# A Helical Minibinder Against a DUF488 Protein

The surface we're looking at was formed by two helical stretches of the target, one near each end of its chain, together with a short strand and the adjoining loops. Tryptophans, leucines and alanines made up its middle, with polar and charged side chains around the rim. It belonged to a DUF488 domain-containing protein from Thermogemmatispora.

Here is the target: MITGASSEAARRWLQRAIIPVGYGARLHRRLIPQALACLPTALLVDVRWSARSRCPGWSGAALQRRYGARHYLDLGRLLGNRAYREPGQICIDTLPQGVQALLQLLEQGQSPLLLLCGCAVYGRCHRRVICEAVQAADPAVTIWQPEQVQLWLGALSSQEETSHEAARDTARRL

And here is the starting design, a three-helix minibinder of 69 residues: MTKEERRELGFRARQLFIKLFNKFKDNPEMMEKLKRMLKKFFKAFEENSENADEVMKEMIEEFEELLKQ

Predicted structure:
Amino acid sequence: MITGASSEAARRWLQRAIIPVGYGARLHRRLIPQALACLPTALLVDVRWSARSRCPGWSGAALQRRYGARHYLDLGRLLGNRAYREPGQICIDTLPQGVQALLQLLEQGQSPLLLLCGCAVYGRCHRRVICEAVQAADPAVTIWQPEQVQLWLGALSSQEETSHEAARDTARRL
Amino acid sequence: MTKEERRELGFRARQLFIKLFNKFKDNPEMMEKLKRMLKKFFKAFEENSENADEVMKEMIEEFEELLKQ
């Protein structure tokens, strides 16, 4: 449920922010639609060299249909790993140009940028290389890991349930 | 305060949150405390938009104090 779509908290918290995501992780597959629904200026930026996927709904074509040009942008030609078929290899020929494209999006108020790859693990993915290059170019950019996003996104969406589980959980723990 | 100072406070608050998260991610009690703290301050931002700079300073102070634990 979305409240306060342009709230002051969202504005201050999400300035110049990048969220590296990989649909290979279940948390990320759930987080992406939640973030895009809650955050009007969020943009899903596809950084795959090839935006094909056997995972339903995660091809570039499917994402374009679901989110449209307002919320999806394919930057795979600038930021894709050309060596994506070679395990452990990362080759981004136009990394400086891709970094500048991301910084321009942030300057235009598109934030957060969800950098999309298929990999489950951030540390082995070219999205880590992209995030590190962006921070080298602009240290004021905040990189949010999906687990951190899950926590603060819940805090931003201050819709509360009736306290259906709090009372029962407390009794069980006592 | 200036726009630059305000931006720096916001960045500091976000970096403190990242440190807290990383420090306490395997401690459920502390993670619940961090979650409650975030909810408190995000609500305070919405309720006090004209005093948001003071809310930011309070959030930073409480984050710094929590990091000492």
């Amino acid at each position: 449920m979305i409240t306060g779509a342009s709230s002051e908290a969202a504005r201050r918290w999400l300035q110049r922010a990048i969220i590296p995501v990989g649909y290979g992780a279940r948390l990320h597959r759930r987080l992406i639609p939640q973030a895009l629904a809650c955050l009007p200026t969020a943009l899903l930026v596809d950084v795959r060299w090839s935006a094909r996927s056997r995972c339903p709904g995660w091809s570039g074509a499917a994402l374009q249909r679901r989110y449209g040009a307002r919320h999806y942008l394919d930057l795979g030609r600038l930021l894709g790993n050309r060596a994506y078929r070679e395990p452990g290899q990362i080759c981004i020929d136009t990394l400086p140009q891709g970094v500048q494209a991301l910084l321009q999006l942030l300057e235009q108020g598109q934030s957060p940028l969800l950098l999309l790859c298929g990999c489950a693990v951030y540390g082995r993915c070219h999205r880590r290389v992209i995030c590190e290059a962006v921070q080298a170019a602009d240290p004021a950019v905040t990189i949010w890991q999906p687990e951190q996003v899950q926590l603060w996104l819940g805090a931003l969406s201050s819709q509360e349930e009736t306290s259906h589980e709090a009372a029962r959980d407390t009794a069980r723990r006592l | 305060m200036t726009k630059e100072e305000r931006r720096e406070l916001g960045f500091r608050a976000r970096q403190l949150f990242i440190k807290l998260f990383n420090k306490f991610k395997d401690n459920p009690e502390m993670m619940e405390k961090l979650k409650r703290m975030l909810k408190k301050f995000f609500k305070a931002f919405e309720e006090n938009s004209e005093n948001a700079d003071e809310v930011m300073k309070e959030m930073i102070e409480e984050f710094e104090e929590l990091l000492k634990q």

Every structure and outcome here was computed, and none was checked by experiment.

At the outset, the binder's first helix lay across target W13, W144 and L151, its second ran past target A9, W152 and A155, and its third reached target R12 and W13. In each round, a script made a substitution in the best design so far, which I'll call the parent.

## The first helix beside the tryptophans

We began with R14K, and predicted binding suffered badly. The binder's arginine had rested against target W13 and W144 while hydrogen-bonding to T142 and the backbone of R12. With lysine, the binder adopted a different pose, and this position met target L151 instead. Keeping a positive charge was apparently not enough to keep the arrangement.

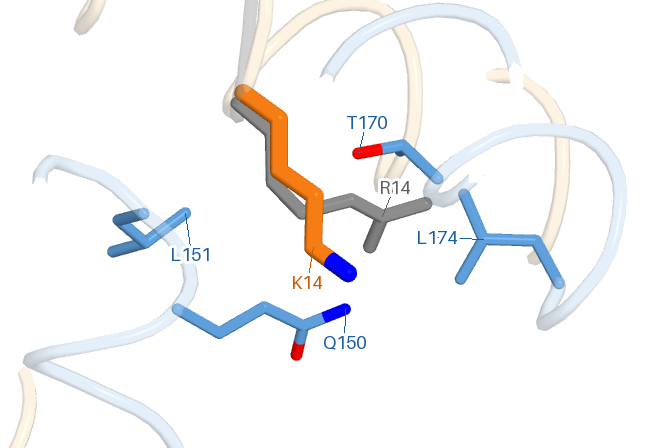
R14K with the old binder laid onto the new pose, showing the old side chain in gray, the new one in orange, and target Q150, L151, T170 and L174 in blue. In every panel, a dashed line is a polar contact in that particular model; the text counts only contacts that most of the models share.

The computed binding call for R14P was a gain, and this variant became the parent. Proline gave up the arginine's hydrogen bonds but stayed against target W13 and W144. Binder A13 now reached target W13, and binder I18 and N22 engaged target Q148, the latter through a hydrogen bond. Meanwhile, binder R6 stopped leaning on target R12, and binder F42 lost target A9 and W13.

Proline usually strains a helix, so why might it suit this spot? Perhaps its compact, nonpolar ring let the helix settle against the tryptophans better than either long, charged side chain did.

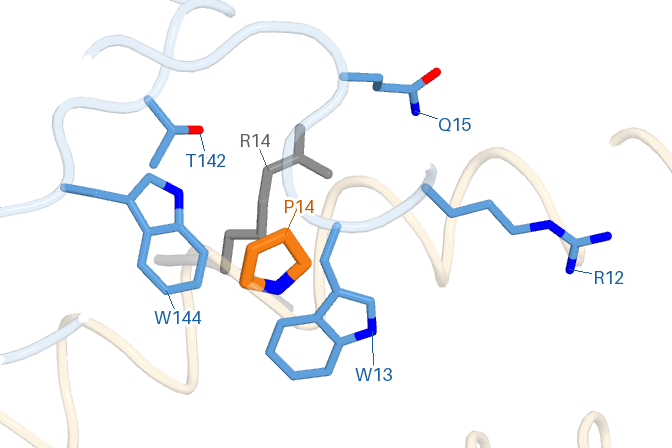
R14P beside target R12, W13, Q15, T142 and W144.

## The hydrophobic patch and its polar rim

When E46N was modeled, the complex was strongly destabilized. The glutamate, on the binder's second helix, had hydrogen-bonded to target S6 and Q159. With asparagine, no reliable placement of the binder emerged. A shorter, neutral side chain may have been unable to reach and hold those partners.

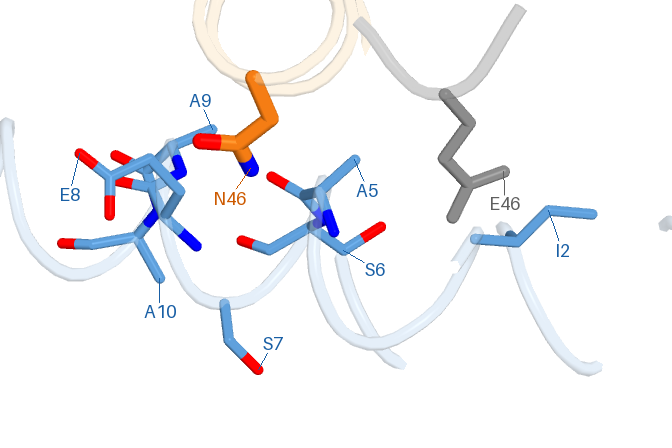
E46N laid onto the parent's pose, near target A5, S6, S7, E8 and A9.

Our next entry, F42S, had a very unfavorable effect on predicted binding. From the second helix, the phenylalanine had covered target W152, A155 and L156, and the serine variant found no convincing pose. A small hydroxyl-bearing side chain presumably left that greasy surface uncovered.

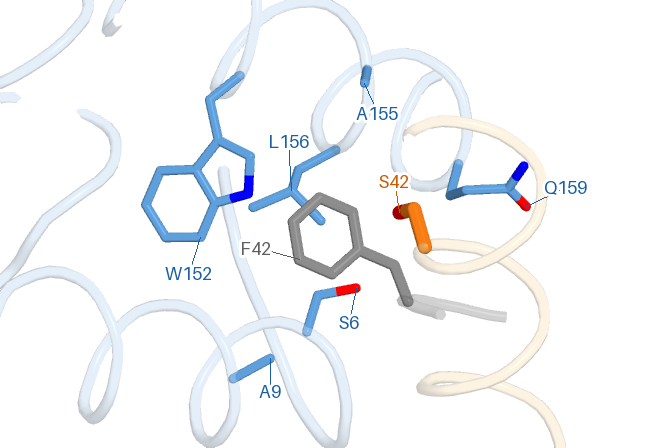
F42S with target W152, A155, L156 and Q159.

The binder with L38F was predicted to be a much weaker hit than the parent. This leucine, a turn earlier on the same helix, had nestled among target W13, W152 and A155. With phenylalanine, the binding geometry became uncertain. Both residues are hydrophobic, so the likely trouble was fitting a larger, rigid ring between the tryptophans.

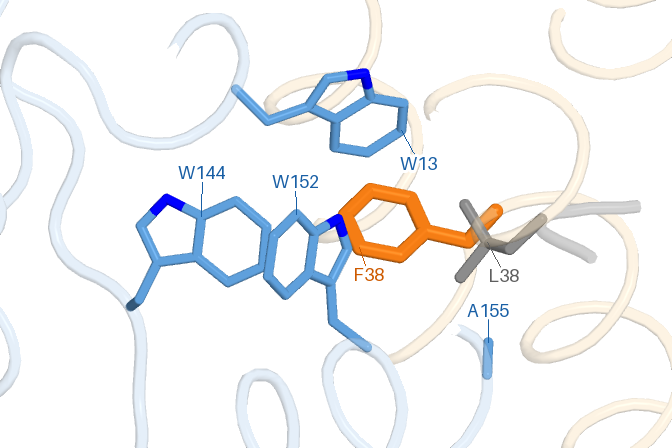
L38F laid onto the parent's pose, among target W13, W144, W152 and A155.

Benchmarked against the parent, the I18K variant ranked lower for predicted binding. On the first helix, isoleucine had touched target W144 and Q148. Lysine lay along target T142 and W144 and made a hydrogen bond to the backbone of I143. That bond may not have repaid the cost of drawing a charged group partly out of water.

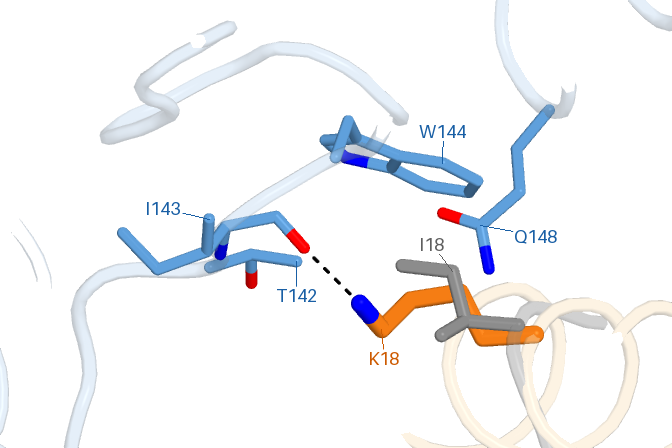
I18K beside target T142, I143, W144 and Q148.

As for F42L, modeled binding suffered severely. The ring's contacts with target W152, A155 and L156 gave way to a complex with no dependable pose. Put this beside the serine result, and it seems that hydrophobicity alone was insufficient here: the position probably needed the breadth of the aromatic ring.

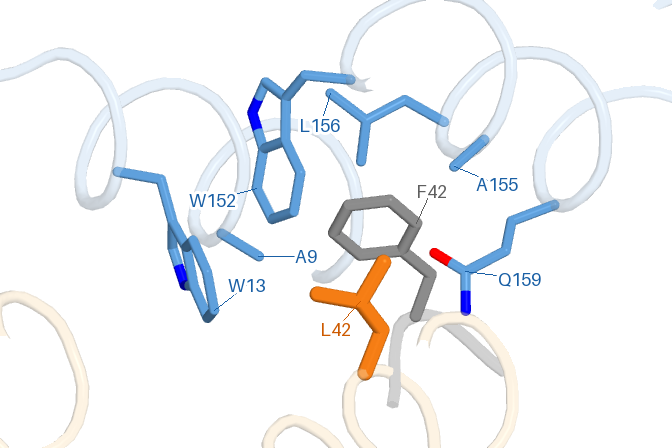
F42L with target A9, W13, W152, A155 and L156.

For N22A, the predicted binding call was a large loss. The parent's asparagine, on the first helix, had hydrogen-bonded to target Q148. Alanine has no side-chain group that can do that, and the variant could not be placed with confidence. I would infer that this polar contact helped hold the helix in register.

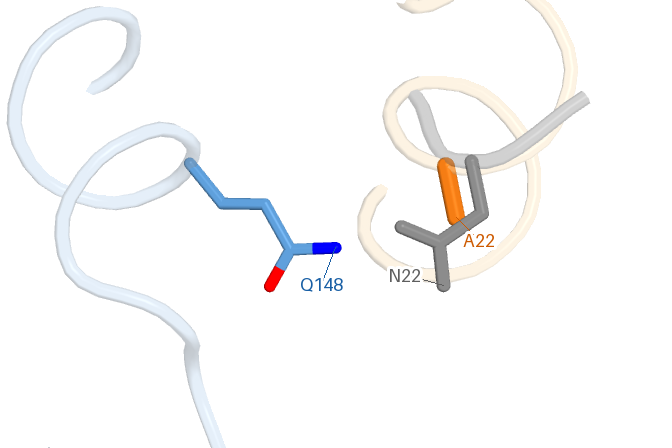
N22A opposite target Q148.

## Along the first helix

When F11Q was modeled, the complex was essentially unaffected, and the parent was retained. Binder F11 had touched target P139 and A140 in the starting design, but it had no consistent partner in this parent, and neither did glutamine. There was apparently little at stake in making it polar.

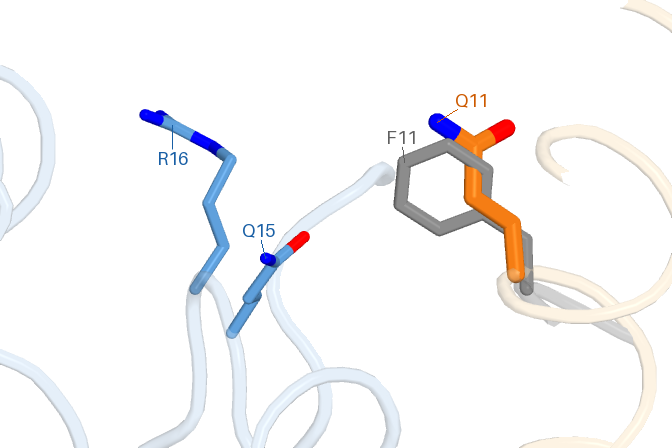
F11Q with target Q15 and R16.

The entry R6D came out roughly neutral for predicted binding and was not carried forward. The binder's arginine had sat near the like-charged target R12, whereas aspartate formed salt bridges with target R11 and R12. Elsewhere, binder F63 gained target W13, binder K35 lost target G154, and binder R7 came near another positive charge, target R16. Those shifts may have canceled out, or salt bridges at the watery edge may simply have been worth little.

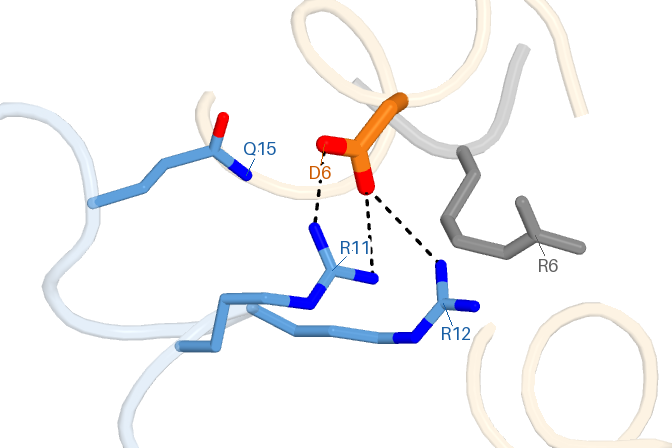
R6D with the old binder laid onto the new pose, beside target R11, R12 and Q15.

With F17L, the binder was a far weaker predicted hit than the parent. Phenylalanine had spanned target W13, W144 and L151, in the middle of the patch. The leucine variant had no trustworthy pose, plausibly because a smaller aliphatic side chain could not bridge those residues.

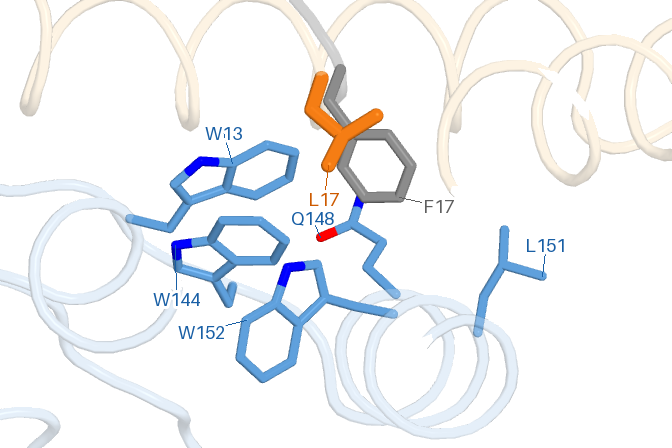
F17L among target W13, W144, Q148, L151 and W152.

Set against the parent, the R7Y variant ranked higher for computed binding and became the new parent, still carrying R14P. Neither arginine nor tyrosine held a lasting contact with the target. What appeared instead was contact between binder M1 and target E8, A9 and R12. The substitution may have helped the binder's N-terminus settle, or eased repulsion from an arginine-rich stretch of the target, but the contacts don't establish how it worked.

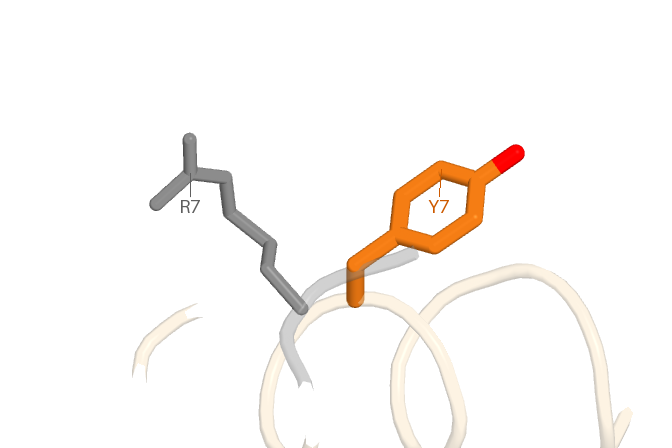
R7Y on the binder, with no target residue close enough to be drawn.

## Facing the target's N-terminal helix

On the matter of F45M, predicted binding fell sharply. The second-helix phenylalanine had rested on target A9, and methionine reached both A9 and W13. Binder L38 also gained target L151, and binder F42 regained target W13, but binder M1 lost its hold on target E8, A9 and R12. New contacts, you'll notice, were no guarantee of a better design. Trading a rigid ring for a flexible chain may have loosened this end of the interface.

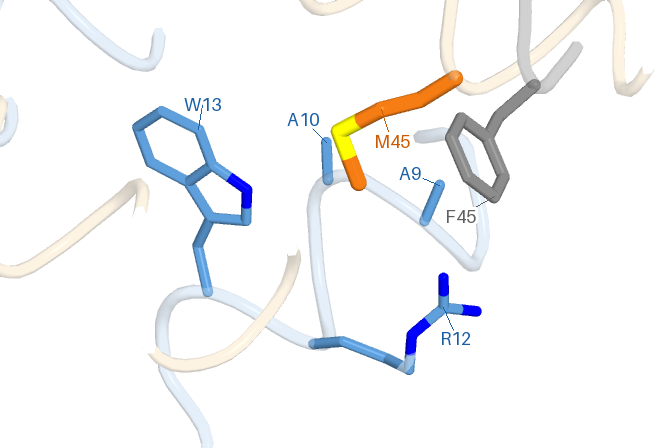
F45M beside target A9, A10, R12 and W13.

The modeled binding call for S49P was a loss. This serine, in the loop after the binder's second helix, had no regular contact with the target, and proline only grazed target A5. Again the binder's M1 contacts disappeared. Stiffening the loop could have shifted how the neighboring helices met the target.

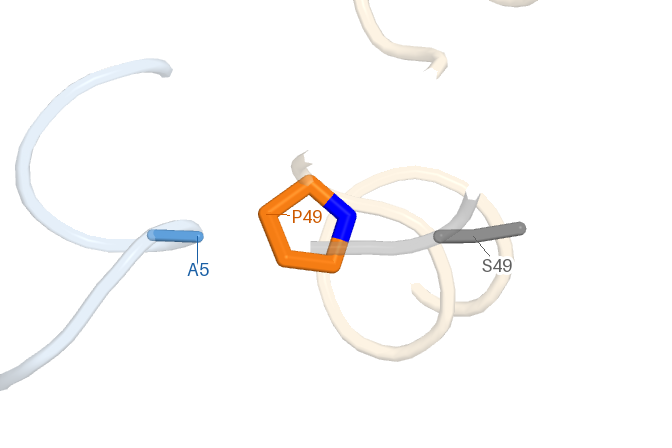
S49P with the old binder laid onto the new pose, near target A5.

## The rim and the supporting helix

When E46N was modeled in the parent carrying R7Y+R14P, the complex was again greatly destabilized. Here the glutamate's hydrogen bond went to target Q159, and asparagine once more left the pose unresolved. Seeing this in both backgrounds suggested that glutamate's reach, its charge, or both mattered.

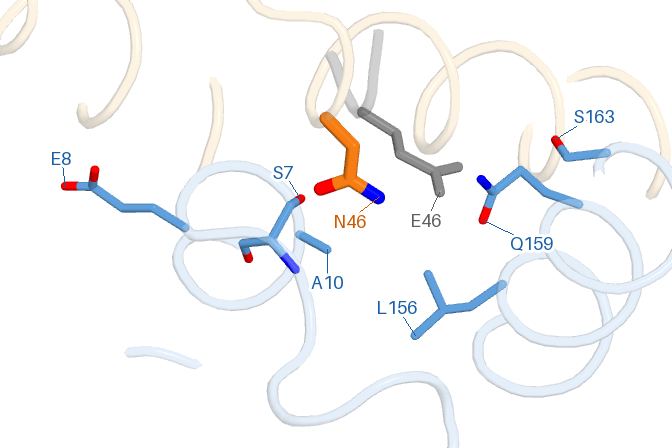
E46N laid onto the parent's pose, with target S7, E8, L156, Q159 and S163.

The entry I18K, tried on this same parent, was strongly unfavorable for predicted binding. Lysine kept isoleucine's contacts with target T142, W144 and Q148 and again bonded to the backbone of target I143, but binder M1 came away from the target. The penalty was larger than before, perhaps because that loss added to the cost of putting a charge beside a tryptophan.

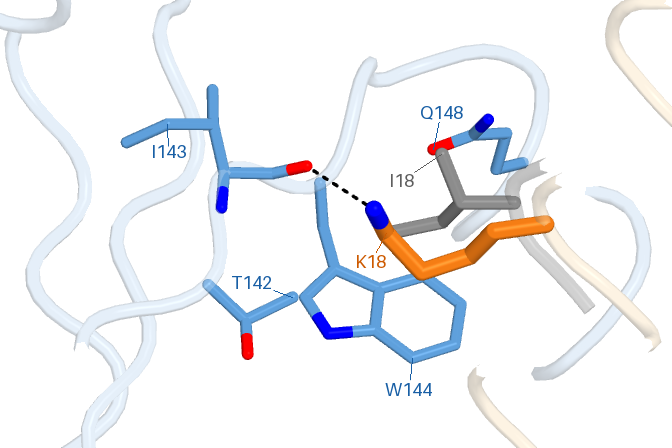
I18K against target T142, I143, W144 and Q148.

The binder with V55T was computed to be a much weaker hit than the parent. This third-helix valine had no sustained contact with the target, yet the threonine variant yielded no reliable complex, so interface contacts don't explain the result. Threonine has nearly the shape of valine, with a hydroxyl in place of a methyl, and that polarity may have disturbed the binder's own core.

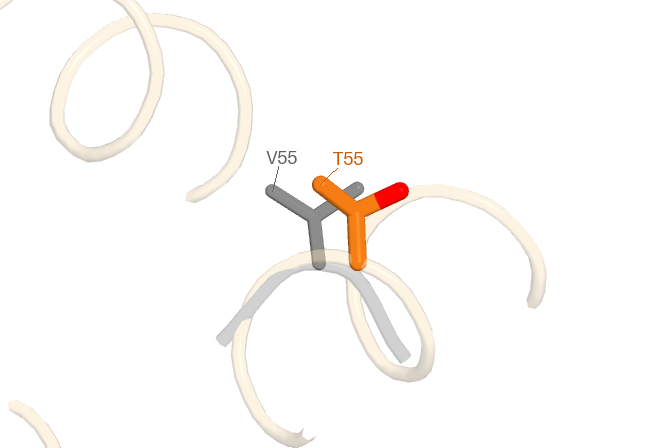
V55T laid onto the parent's pose, with no target residue near enough to be drawn.

## The interface as a whole

The best design overall carried R7Y+R14P, and its predicted binding was far better than that of the starting design, with a confidently modeled interface.

Here is its sequence: MTKEERYELGFRAPQLFIKLFNKFKDNPEMMEKLKRMLKKFFKAFEENSENADEVMKEMIEEFEELLKQ

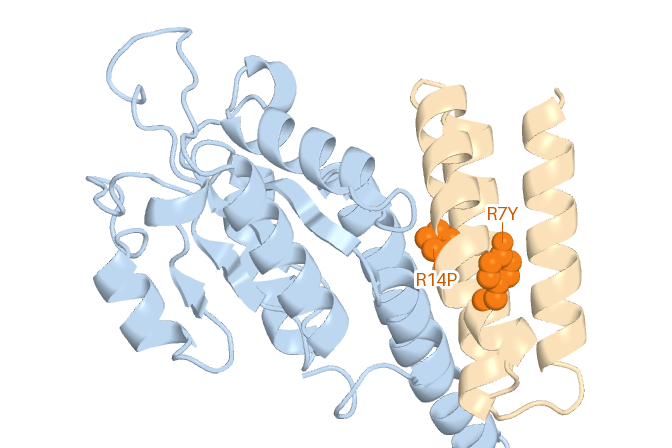
The whole final complex, with the target in pale blue, the binder in pale orange, and the side chains changed by R7Y+R14P as orange spheres.

So what did this target want from a binder? The predictions favored closely fitted nonpolar cover over target W13, W144, L151 and W152, extending to A9, A155 and L156. On the binder, that meant phenylalanine at 17, 42 and 45, aliphatic side chains at I18 and L38, and compact proline at 14. At the rim, they favored polar side chains able to reach the target's glutamines, with binder N22 meeting Q148 and binder E46 meeting Q159.

Away from direct contact, the predictions preferred tyrosine to arginine at binder position 7, serine to proline at 49, and valine to threonine at 55. Binder positions 6 and 11 tolerated the substitutions tried. What the predictions argued against was replacing the central rings with smaller or more flexible side chains, enlarging L38, putting lysine at 14 or 18, and shortening the side chains that hydrogen-bonded at the rim.